# Nanobody mutations against a DUF2577 domain-containing protein

The target is a DUF2577 domain-containing protein from Peptostreptococcaceae.

Target sequence: MKDNNPMLELAALIEGLIKDAKEEEVFLGEVKSGYPNLKIKFKDIILEKENLLISSLVKDRLDKKPMYKNDYKYEIKTGDTVVMLARGDKFVIIDKVVSI

Starting nanobody, numbered sequentially along the chain: EVQLLESGGGLVQAGDSLRLSCAASGRTLSILAMGWFRQAPGKEREFVAAINLYSRSTYYADSVKGRFTISRDNAKNTVYLQMNSLKPEDTAIYYCAASSKGPLSRAPRPSFYDYWGQGTQVTVSS

Predicted complex (target, then binder):
Amino acid sequence: MKDNNPMLELAALIEGLIKDAKEEEVFLGEVKSGYPNLKIKFKDIILEKENLLISSLVKDRLDKKPMYKNDYKYEIKTGDTVVMLARGDKFVIIDKVVSI
Amino acid sequence: EVQLLESGGGLVQAGDSLRLSCAASGRTLSILAMGWFRQAPGKEREFVAAINLYSRSTYYADSVKGRFTISRDNAKNTVYLQMNSLKPEDTAIYYCAASSKGPLSRAPRPSFYDYWGQGTQVTVSS
């Protein structure tokens, strides 16, 4: 049975992007407005809906309703840092990152 | 404030090649895309090519596909237009432009660009 491990899927995506482009970079952005109306500061630019995609795994986590009222809810909110890849005309948000 | 400086223009014969350069300075971290337009005498400014500085995705006008190549340096602040198999119809002032927007589907529109260079003349004689 094939394992749907999101970290393995992310690693394969990143490896494929690096192999296809000699100067591909992973980018960090600061969240200025949270999901669903995302605005990401990247360098001196504010990236908005037309500049952005999010991974389906992240979208599913963002849209999932908590089972119990006080359960933890995955959010992307102001002040968070996101990791992104540039593809075509979009920056693809892969996940948020936190300090250990 | 981004400033753009084109170079590399000149007079050449049909069939020759030229390479144009555009150096961006100032707040270069505010731009996501750069492109080239050209304007022949008595005509409207026409889109030539554009590049997204981070993904390196490119977009070309049909009239130059296969002959012109846009590229950028590692620092993402200089773009190049390699123009091969030049024709008299390529004669124009070539303008560099830069945009804080990323979607190249809008790159043919002059309103997509926030900054413009002063232009460099390319003349192709028969």

Every structure and binding outcome here comes from computation rather than experiment.

## Trial 1

L29M+L32A+N52G changes two CDR1 leucines and a CDR2 asparagine, whose contacts are unknown because the starting nanobody has no reliable placement on the target. Applied to this binder, the combination is predicted to be detrimental to binding. The variant also lacks a dependable pose, so contacts cannot explain the result, and the starting sequence stays.

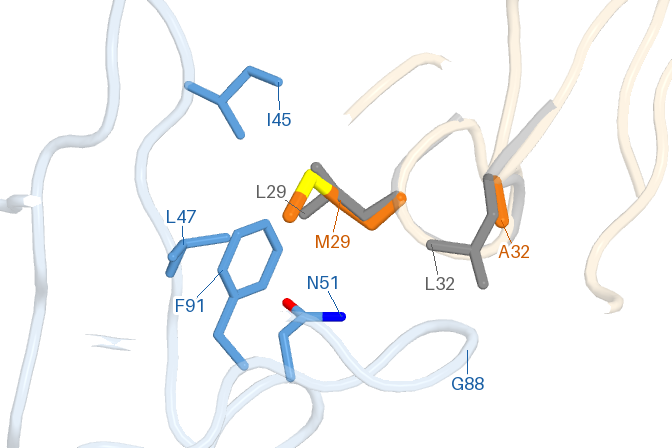
L29M and L32A near target Ile45, Leu47 and Phe91, with old side chains in gray, new ones in orange and target residues in blue. Dashes in these pictures mark polar contacts in a single prediction; the discussion ignores those that don't recur across predictions.

## Trial 2

S30T+I31V+Y54H makes conservative swaps in CDR1 and puts a smaller, more polar ring in CDR2, again at positions with no established contacts. My guess from the prediction is that it weakens binding. The placement remains uncertain and no single mutation can be blamed, so none is kept.

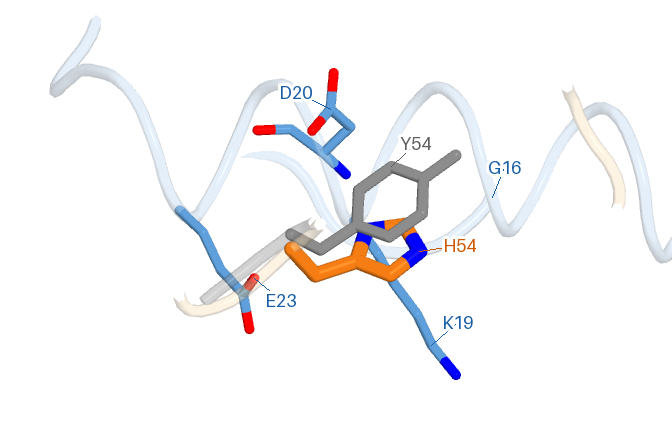
Y54H with target Lys19, Asp20 and Glu23.

## Trial 3

R106T replaces a long, positively charged CDR3 side chain, with no known partner, by a short neutral one. If tested, it should come out ahead of the starting design, according to the model.

A credible pose now appears, although Thr106 makes no consistent contact with the target. The benefit may be indirect, perhaps through the shape of CDR3. This variant becomes the best design so far.

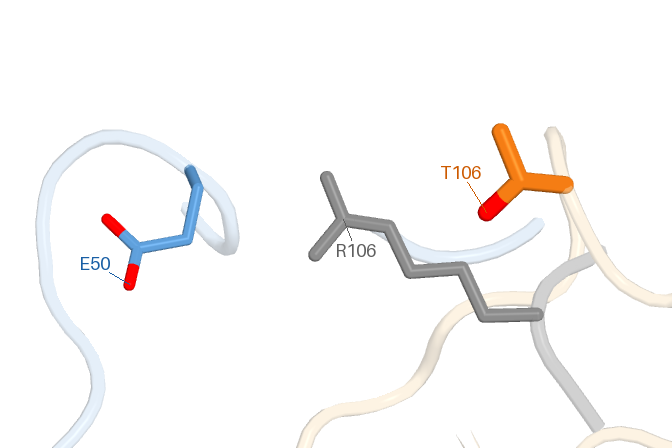
R106T with target Glu50.

## Trial 4

N52L alters a CDR2 asparagine that hydrogen bonds to the backbone of target Gly88. With it applied, predicted binding is greatly enhanced.

Leu52 rests against target Asp89, and contacts change elsewhere too. Binder Ser30 meets target Asp44, the binder's Gly102 backbone hydrogen bonds to target Asn51, and binder Pro103 lies against target Glu50. Binder Ser57, Arg72 and Ser105 give up polar links to target Gly88, Glu23 and Asp89, respectively. Leucine probably favors a seating that engages CDR1 and CDR3 better. N52L joins R106T in the best design so far.

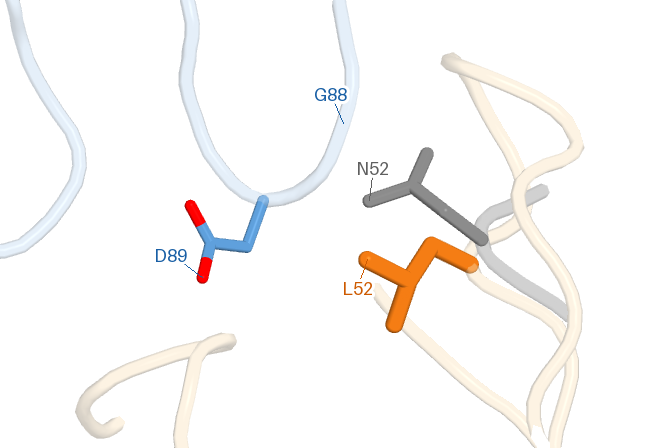
N52L with target Gly88 and Asp89.

## Trial 5

L29D introduces a negative charge in CDR1, where Leu29 lies against target Lys43 and Asp44 and shares a backbone-to-backbone hydrogen bond with Asp44. What is modeled here appears to impair binding severely.

No reliable pose remains. Aspartate offers less nonpolar surface than leucine and may be repelled by Asp44, despite the neighboring lysine. Leu29 stays.

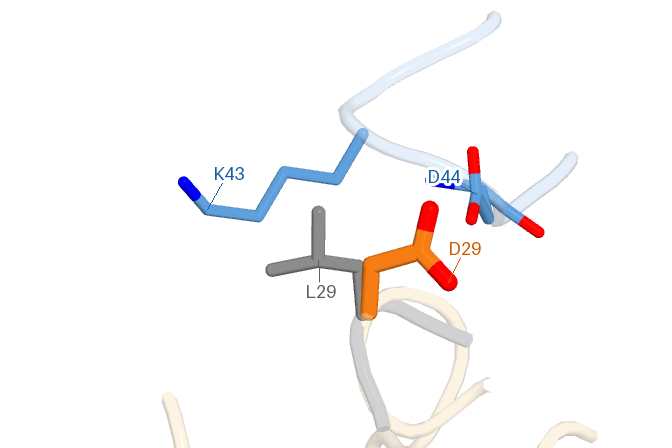
L29D with target Lys43 and Asp44.

## Trial 6

S30G+S100T+P103F changes CDR1 Ser30, which touches target Asp44, and two CDR3 residues: Ser100, which grazes target Ile45, and Pro103, which rests on target Glu50. The set is predicted to be highly detrimental to binding.

The binder loses its defined placement. Adding glycine and removing proline could loosen both loops, but their effects cannot be separated here. The set is dropped.

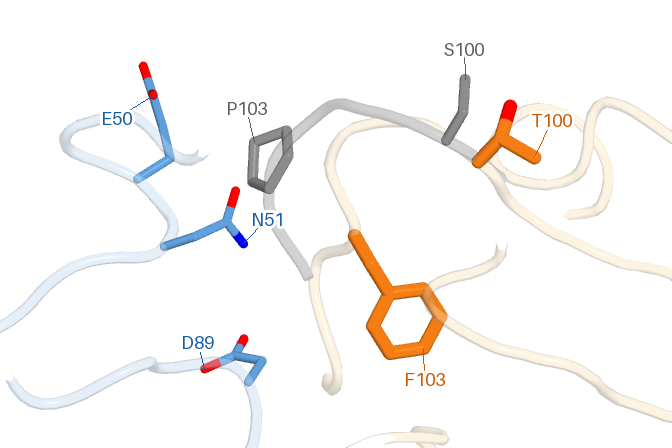
P103F and S100T with target Glu50, Asn51 and Asp89.

## Trial 7

P103A on its own trades the proline ring beside target Glu50 for a methyl group. My guess, following the model, is that it weakens binding sharply.

Ala103 has no persistent target contact. The backbone hydrogen bonds from binder Gly102 and Leu104 to target Asn51 disappear, as does the contact between binder Ser30 and target Asp44, while binder Asn74 reaches target Glu23. Proline restricts backbone rotation, so it plausibly holds its neighbors in position to bond. It is retained.

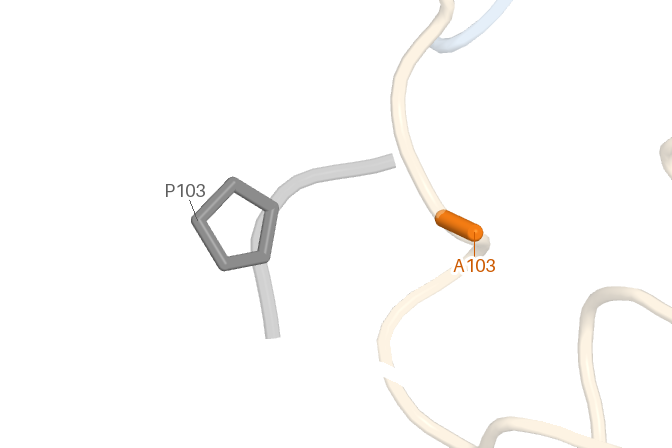
P103A in the binder, with no target residue near enough to be drawn.

## Trial 8

P103D places a carboxylate where the same proline meets target Glu50. If tested, it is expected to fall far behind the best design so far.

The variant has no convincing pose. Repulsion from Glu50 may add to the loss of the ring, though the alanine result suggests that losing the ring is enough. Pro103 remains.

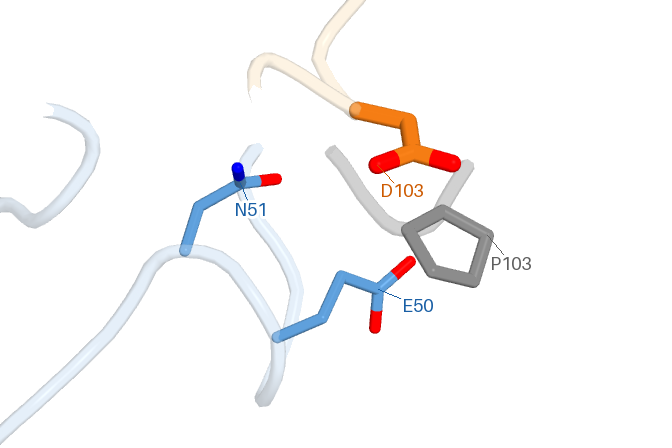
P103D with target Glu50 and Asn51.

## Trial 9

S55I enlarges a CDR2 serine that nestles against target Ala86, Arg87 and Gly88 and hydrogen bonds to the Gly88 backbone. With this mutation, predicted binding is much reduced.

The model no longer places the nanobody reliably. Isoleucine has no hydroxyl to offer, and its branched side chain probably crowds a spot close to the target's main chain. Ser55 is kept.

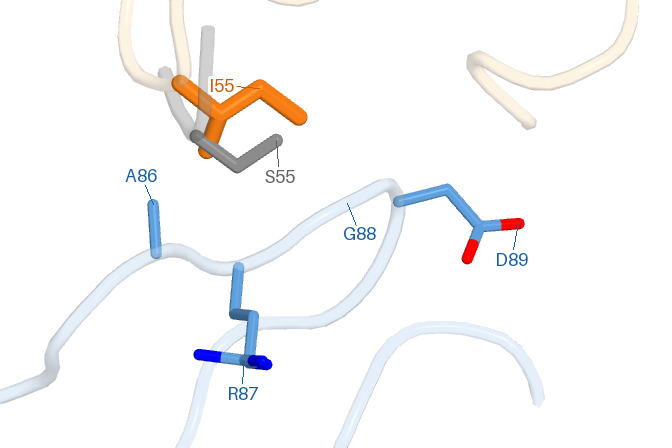
S55I with target Ala86, Arg87, Gly88 and Asp89.

## Trial 10

L29A+S55Y+Y59R shortens the leucine on target Lys43 and Asp44, enlarges the serine beside target Gly88, and replaces a CDR2 tyrosine that only brushes target Gly88 and Asp89. The modeled combination appears to impair binding heavily.

No trustworthy pose emerges. Crowding at position 55 would fit the isoleucine result, but either of the other mutations could contribute. None is carried forward.

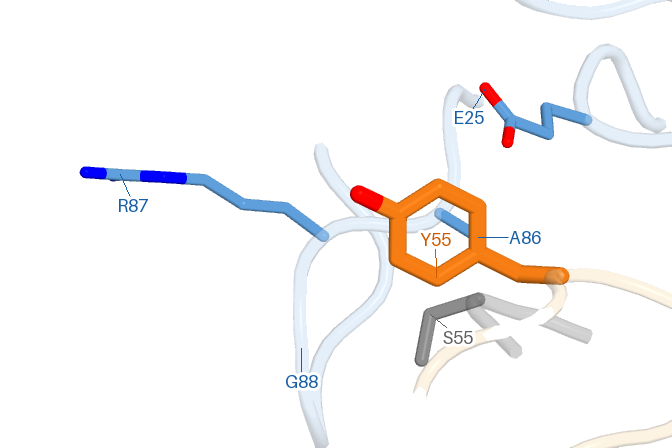
S55Y with target Glu25, Ala86, Arg87 and Gly88.

## Trial 11

L53W+R56K+S57L changes three CDR2 residues. Leu53 has no regular partner, Arg56 forms a salt bridge with target Glu25, and Ser57 touches target Gly88. Applied to this binder, the set is predicted to be beneficial for binding.

Lys56 pairs with target Glu23 instead, and the binder's framework Arg72 regains its salt bridge to that residue. Leu57 still touches Gly88, while Trp53 makes no lasting contact. Better charge pairing around Glu23 is a possible reason, though no mutation is isolated. All three enter the best design so far.

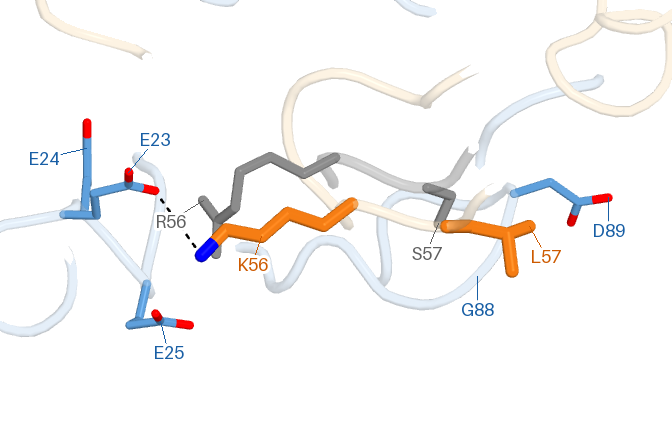
R56K and S57L with target Glu23, Glu25, Gly88 and Asp89.

## Trial 12

L52H puts a polar ring in place of the CDR2 leucine resting on target Asp89. My guess from the computed result is that it weakens binding greatly.

His52 still touches Asp89, but the pose moves. Binder Ser30 leaves target Asp44, binder Lys56 loses target Glu23, and binder Gly102 no longer bonds to target Asn51. With both asparagine and histidine trailing leucine, this position seems to favor an aliphatic shape, even beside an acidic residue. Leu52 stays.

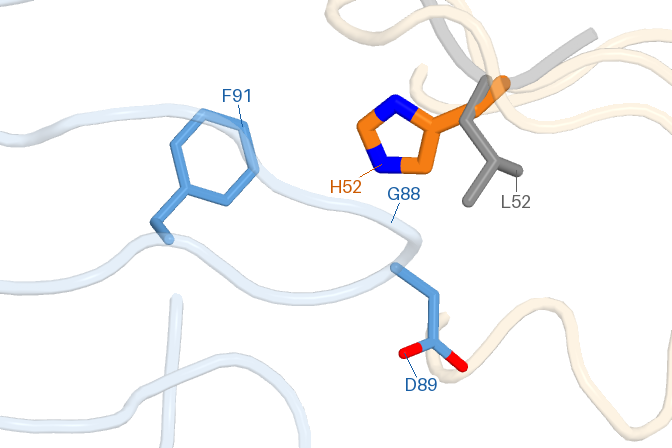
L52H with target Gly88, Asp89 and Phe91.

## Trial 13

P103S offers a small hydroxyl side chain where the CDR3 proline contacts target Glu50. If tested, it should, by this prediction, finish well behind the best design so far.

The binder shifts, and Ser103 only skims target Ile46 and Glu48. Like alanine and aspartate, serine probably cannot reproduce proline's shape and backbone restraint. It is not adopted.

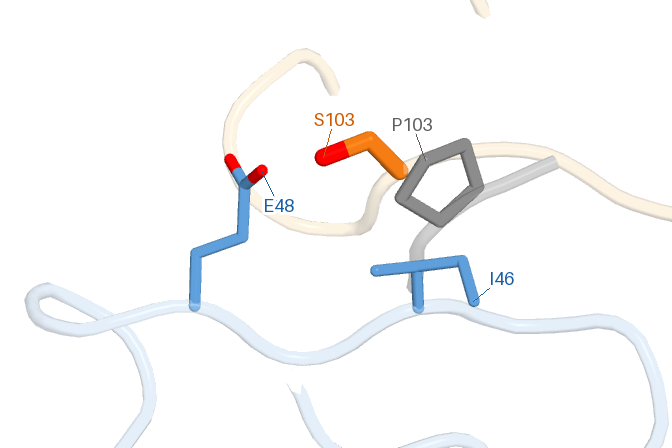
P103S with target Ile46 and Glu48.

## Trial 14

Y54F+S55K+P103T removes the hydroxyl from CDR2 Tyr54, which sits among target Phe27, Phe42, Lys43 and Phe91. It also replaces the serine bonded to target Gly88 and the proline on target Glu50. With these applied, binding is predicted to drop steeply.

The pose becomes unreliable, and the set is discarded. Positions 55 and 103 have each proved sensitive alone, so this says little about whether Tyr54 needs its hydroxyl.

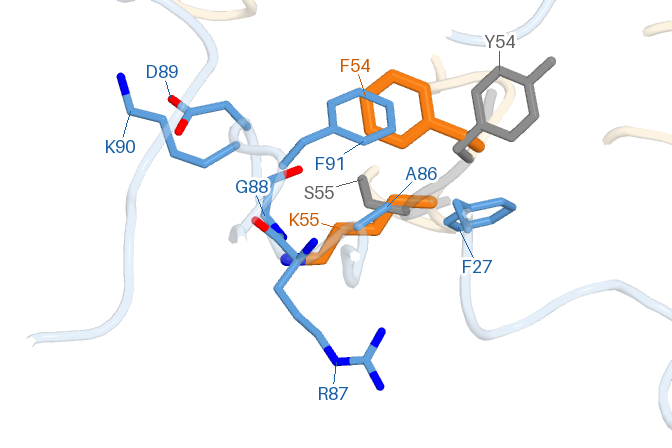
Y54F and S55K with target Phe27, Ala86, Arg87, Gly88 and Phe91.

## Trial 15

L29I+S30K+P103Y alters the CDR1 pair touching target Asp44, with Leu29 also on target Lys43, and the proline against target Glu50. What is modeled in this case appears to impair binding badly.

There is no dependable placement to show whether Lys30 could pair with Asp44. Losing Pro103 may be sufficient explanation, leaving the CDR1 mutations individually unresolved. The best design so far is unchanged.

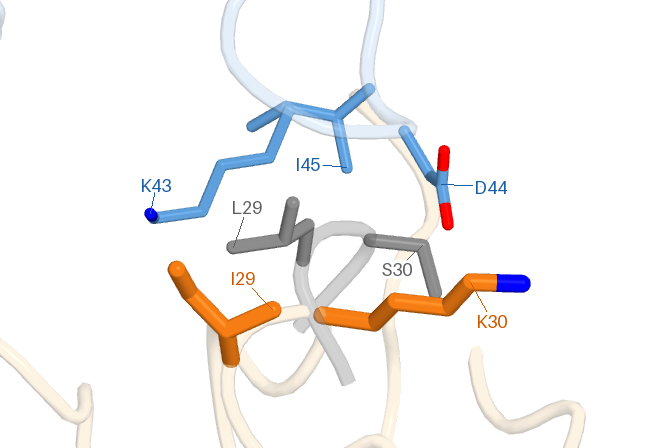
L29I and S30K with target Lys43, Asp44 and Ile45.

## Trial 16

L32W enlarges a CDR1 leucine that lies against the nonpolar strand residues Ile45 and Phe91 of the target. The mutation is predicted to be strongly detrimental to binding.

The variant has no well-defined pose. Tryptophan is hydrophobic enough for this patch, but its rigid double ring is probably too large for the space. Leu32 remains.

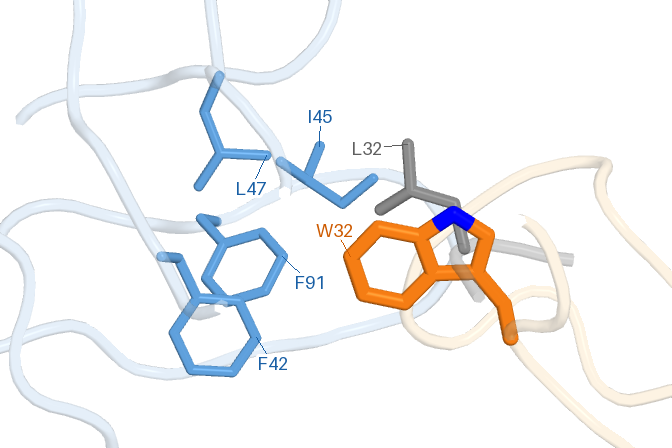
L32W with target Phe42, Ile45, Leu47 and Phe91.

## Trial 17

L29Y puts an aromatic ring where leucine contacts target Lys43 and Asp44 and hydrogen bonds to the Asp44 backbone. My guess, based on the model, is that it weakens binding a great deal.

Tyr29 still touches both residues, but the backbone hydrogen bond is gone, and binder Arg27 and Ser30 no longer rest on Asp44. The ring may hold CDR1 away from this target loop. Together with the aspartate result, this suggests that both size and chemistry matter, and Leu29 is kept.

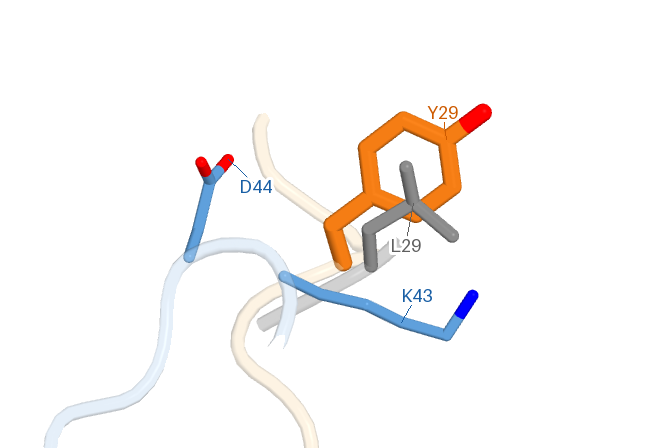
L29Y with target Lys43 and Asp44.

## Trial 18

G102L adds a side chain to the CDR3 glycine whose backbone hydrogen bonds to target Asn51. If tested, it is predicted to trail the best design so far by a wide margin.

Leu102 leans on Asn51 without that hydrogen bond. In CDR1, Leu29 and Ser30 lose their contacts with target Asp44, including the backbone bond. Glycine probably permits a close approach that leucine obstructs, with effects across the interface. Gly102 stays.

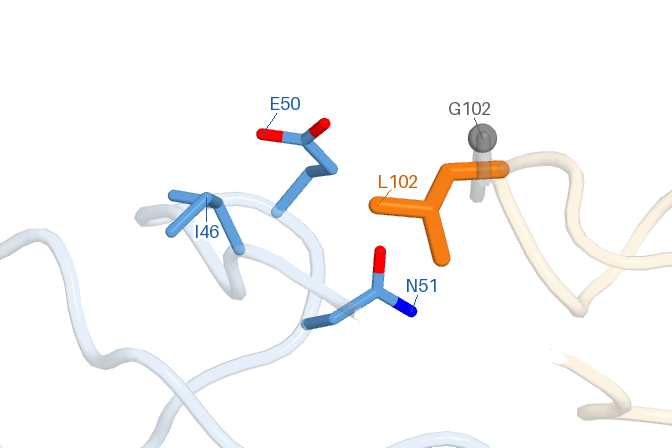
G102L with target Ile46, Glu50 and Asn51.

## What the predictions favor

The best design overall comes from trial 11 and carries N52L+L53W+R56K+S57L+R106T. Its predicted binding is far better than that of the start, and its modeled interface has moderate confidence.

Final sequence: EVQLLESGGGLVQAGDSLRLSCAASGRTLSILAMGWFRQAPGKEREFVAAILWYSKLTYYADSVKGRFTISRDNAKNTVYLQMNSLKPEDTAIYYCAASSKGPLSTAPRPSFYDYWGQGTQVTVSS

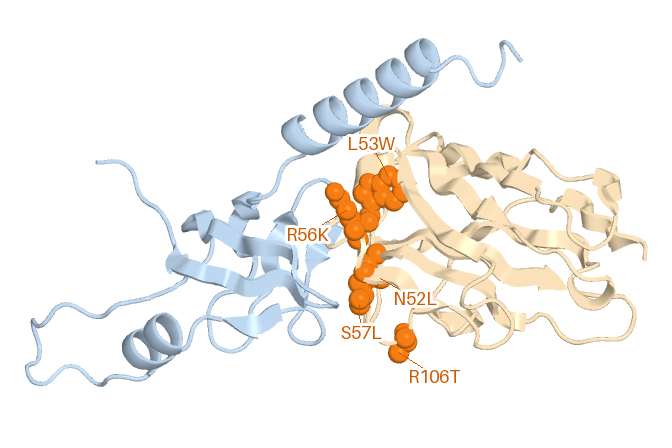
The final complex, with the target in pale blue, the binder in pale orange and side chains that differ from the start as orange spheres.

The predictions favor well-fitted nonpolar side chains combined with backbone hydrogen bonds. In CDR1, Leu29 sits on target Lys43 and Asp44, with Ser30 and a salt bridge from Arg27 also engaging Asp44. Binder Leu32 covers target Ile45 and Phe91.

In CDR2, the models prefer leucine at position 52 against target Asp89 and a small hydrogen-bonding serine at 55 beside target Gly88, which Leu57 also touches. The ring of binder Tyr54 meets the target's Phe27, Phe42 and Phe91. Binder Lys56 and Arg72 pair with target Glu23, and binder Asp73 with target Lys19, although no trial isolates these salt bridges.

In CDR3, Gly102 and Pro103 appear to shape the loop so that Pro103 rests on target Glu50 and the backbones of Gly102 and Leu104 bond to target Asn51. Leu104 also contacts target Asp89 and Phe91. Threonine is favored over arginine at 106, apparently indirectly.

The predictions argue against extra bulk at binder positions 29, 32, 55 and 102, aspartate at 29, the polar residues tried at 52, and replacing Pro103.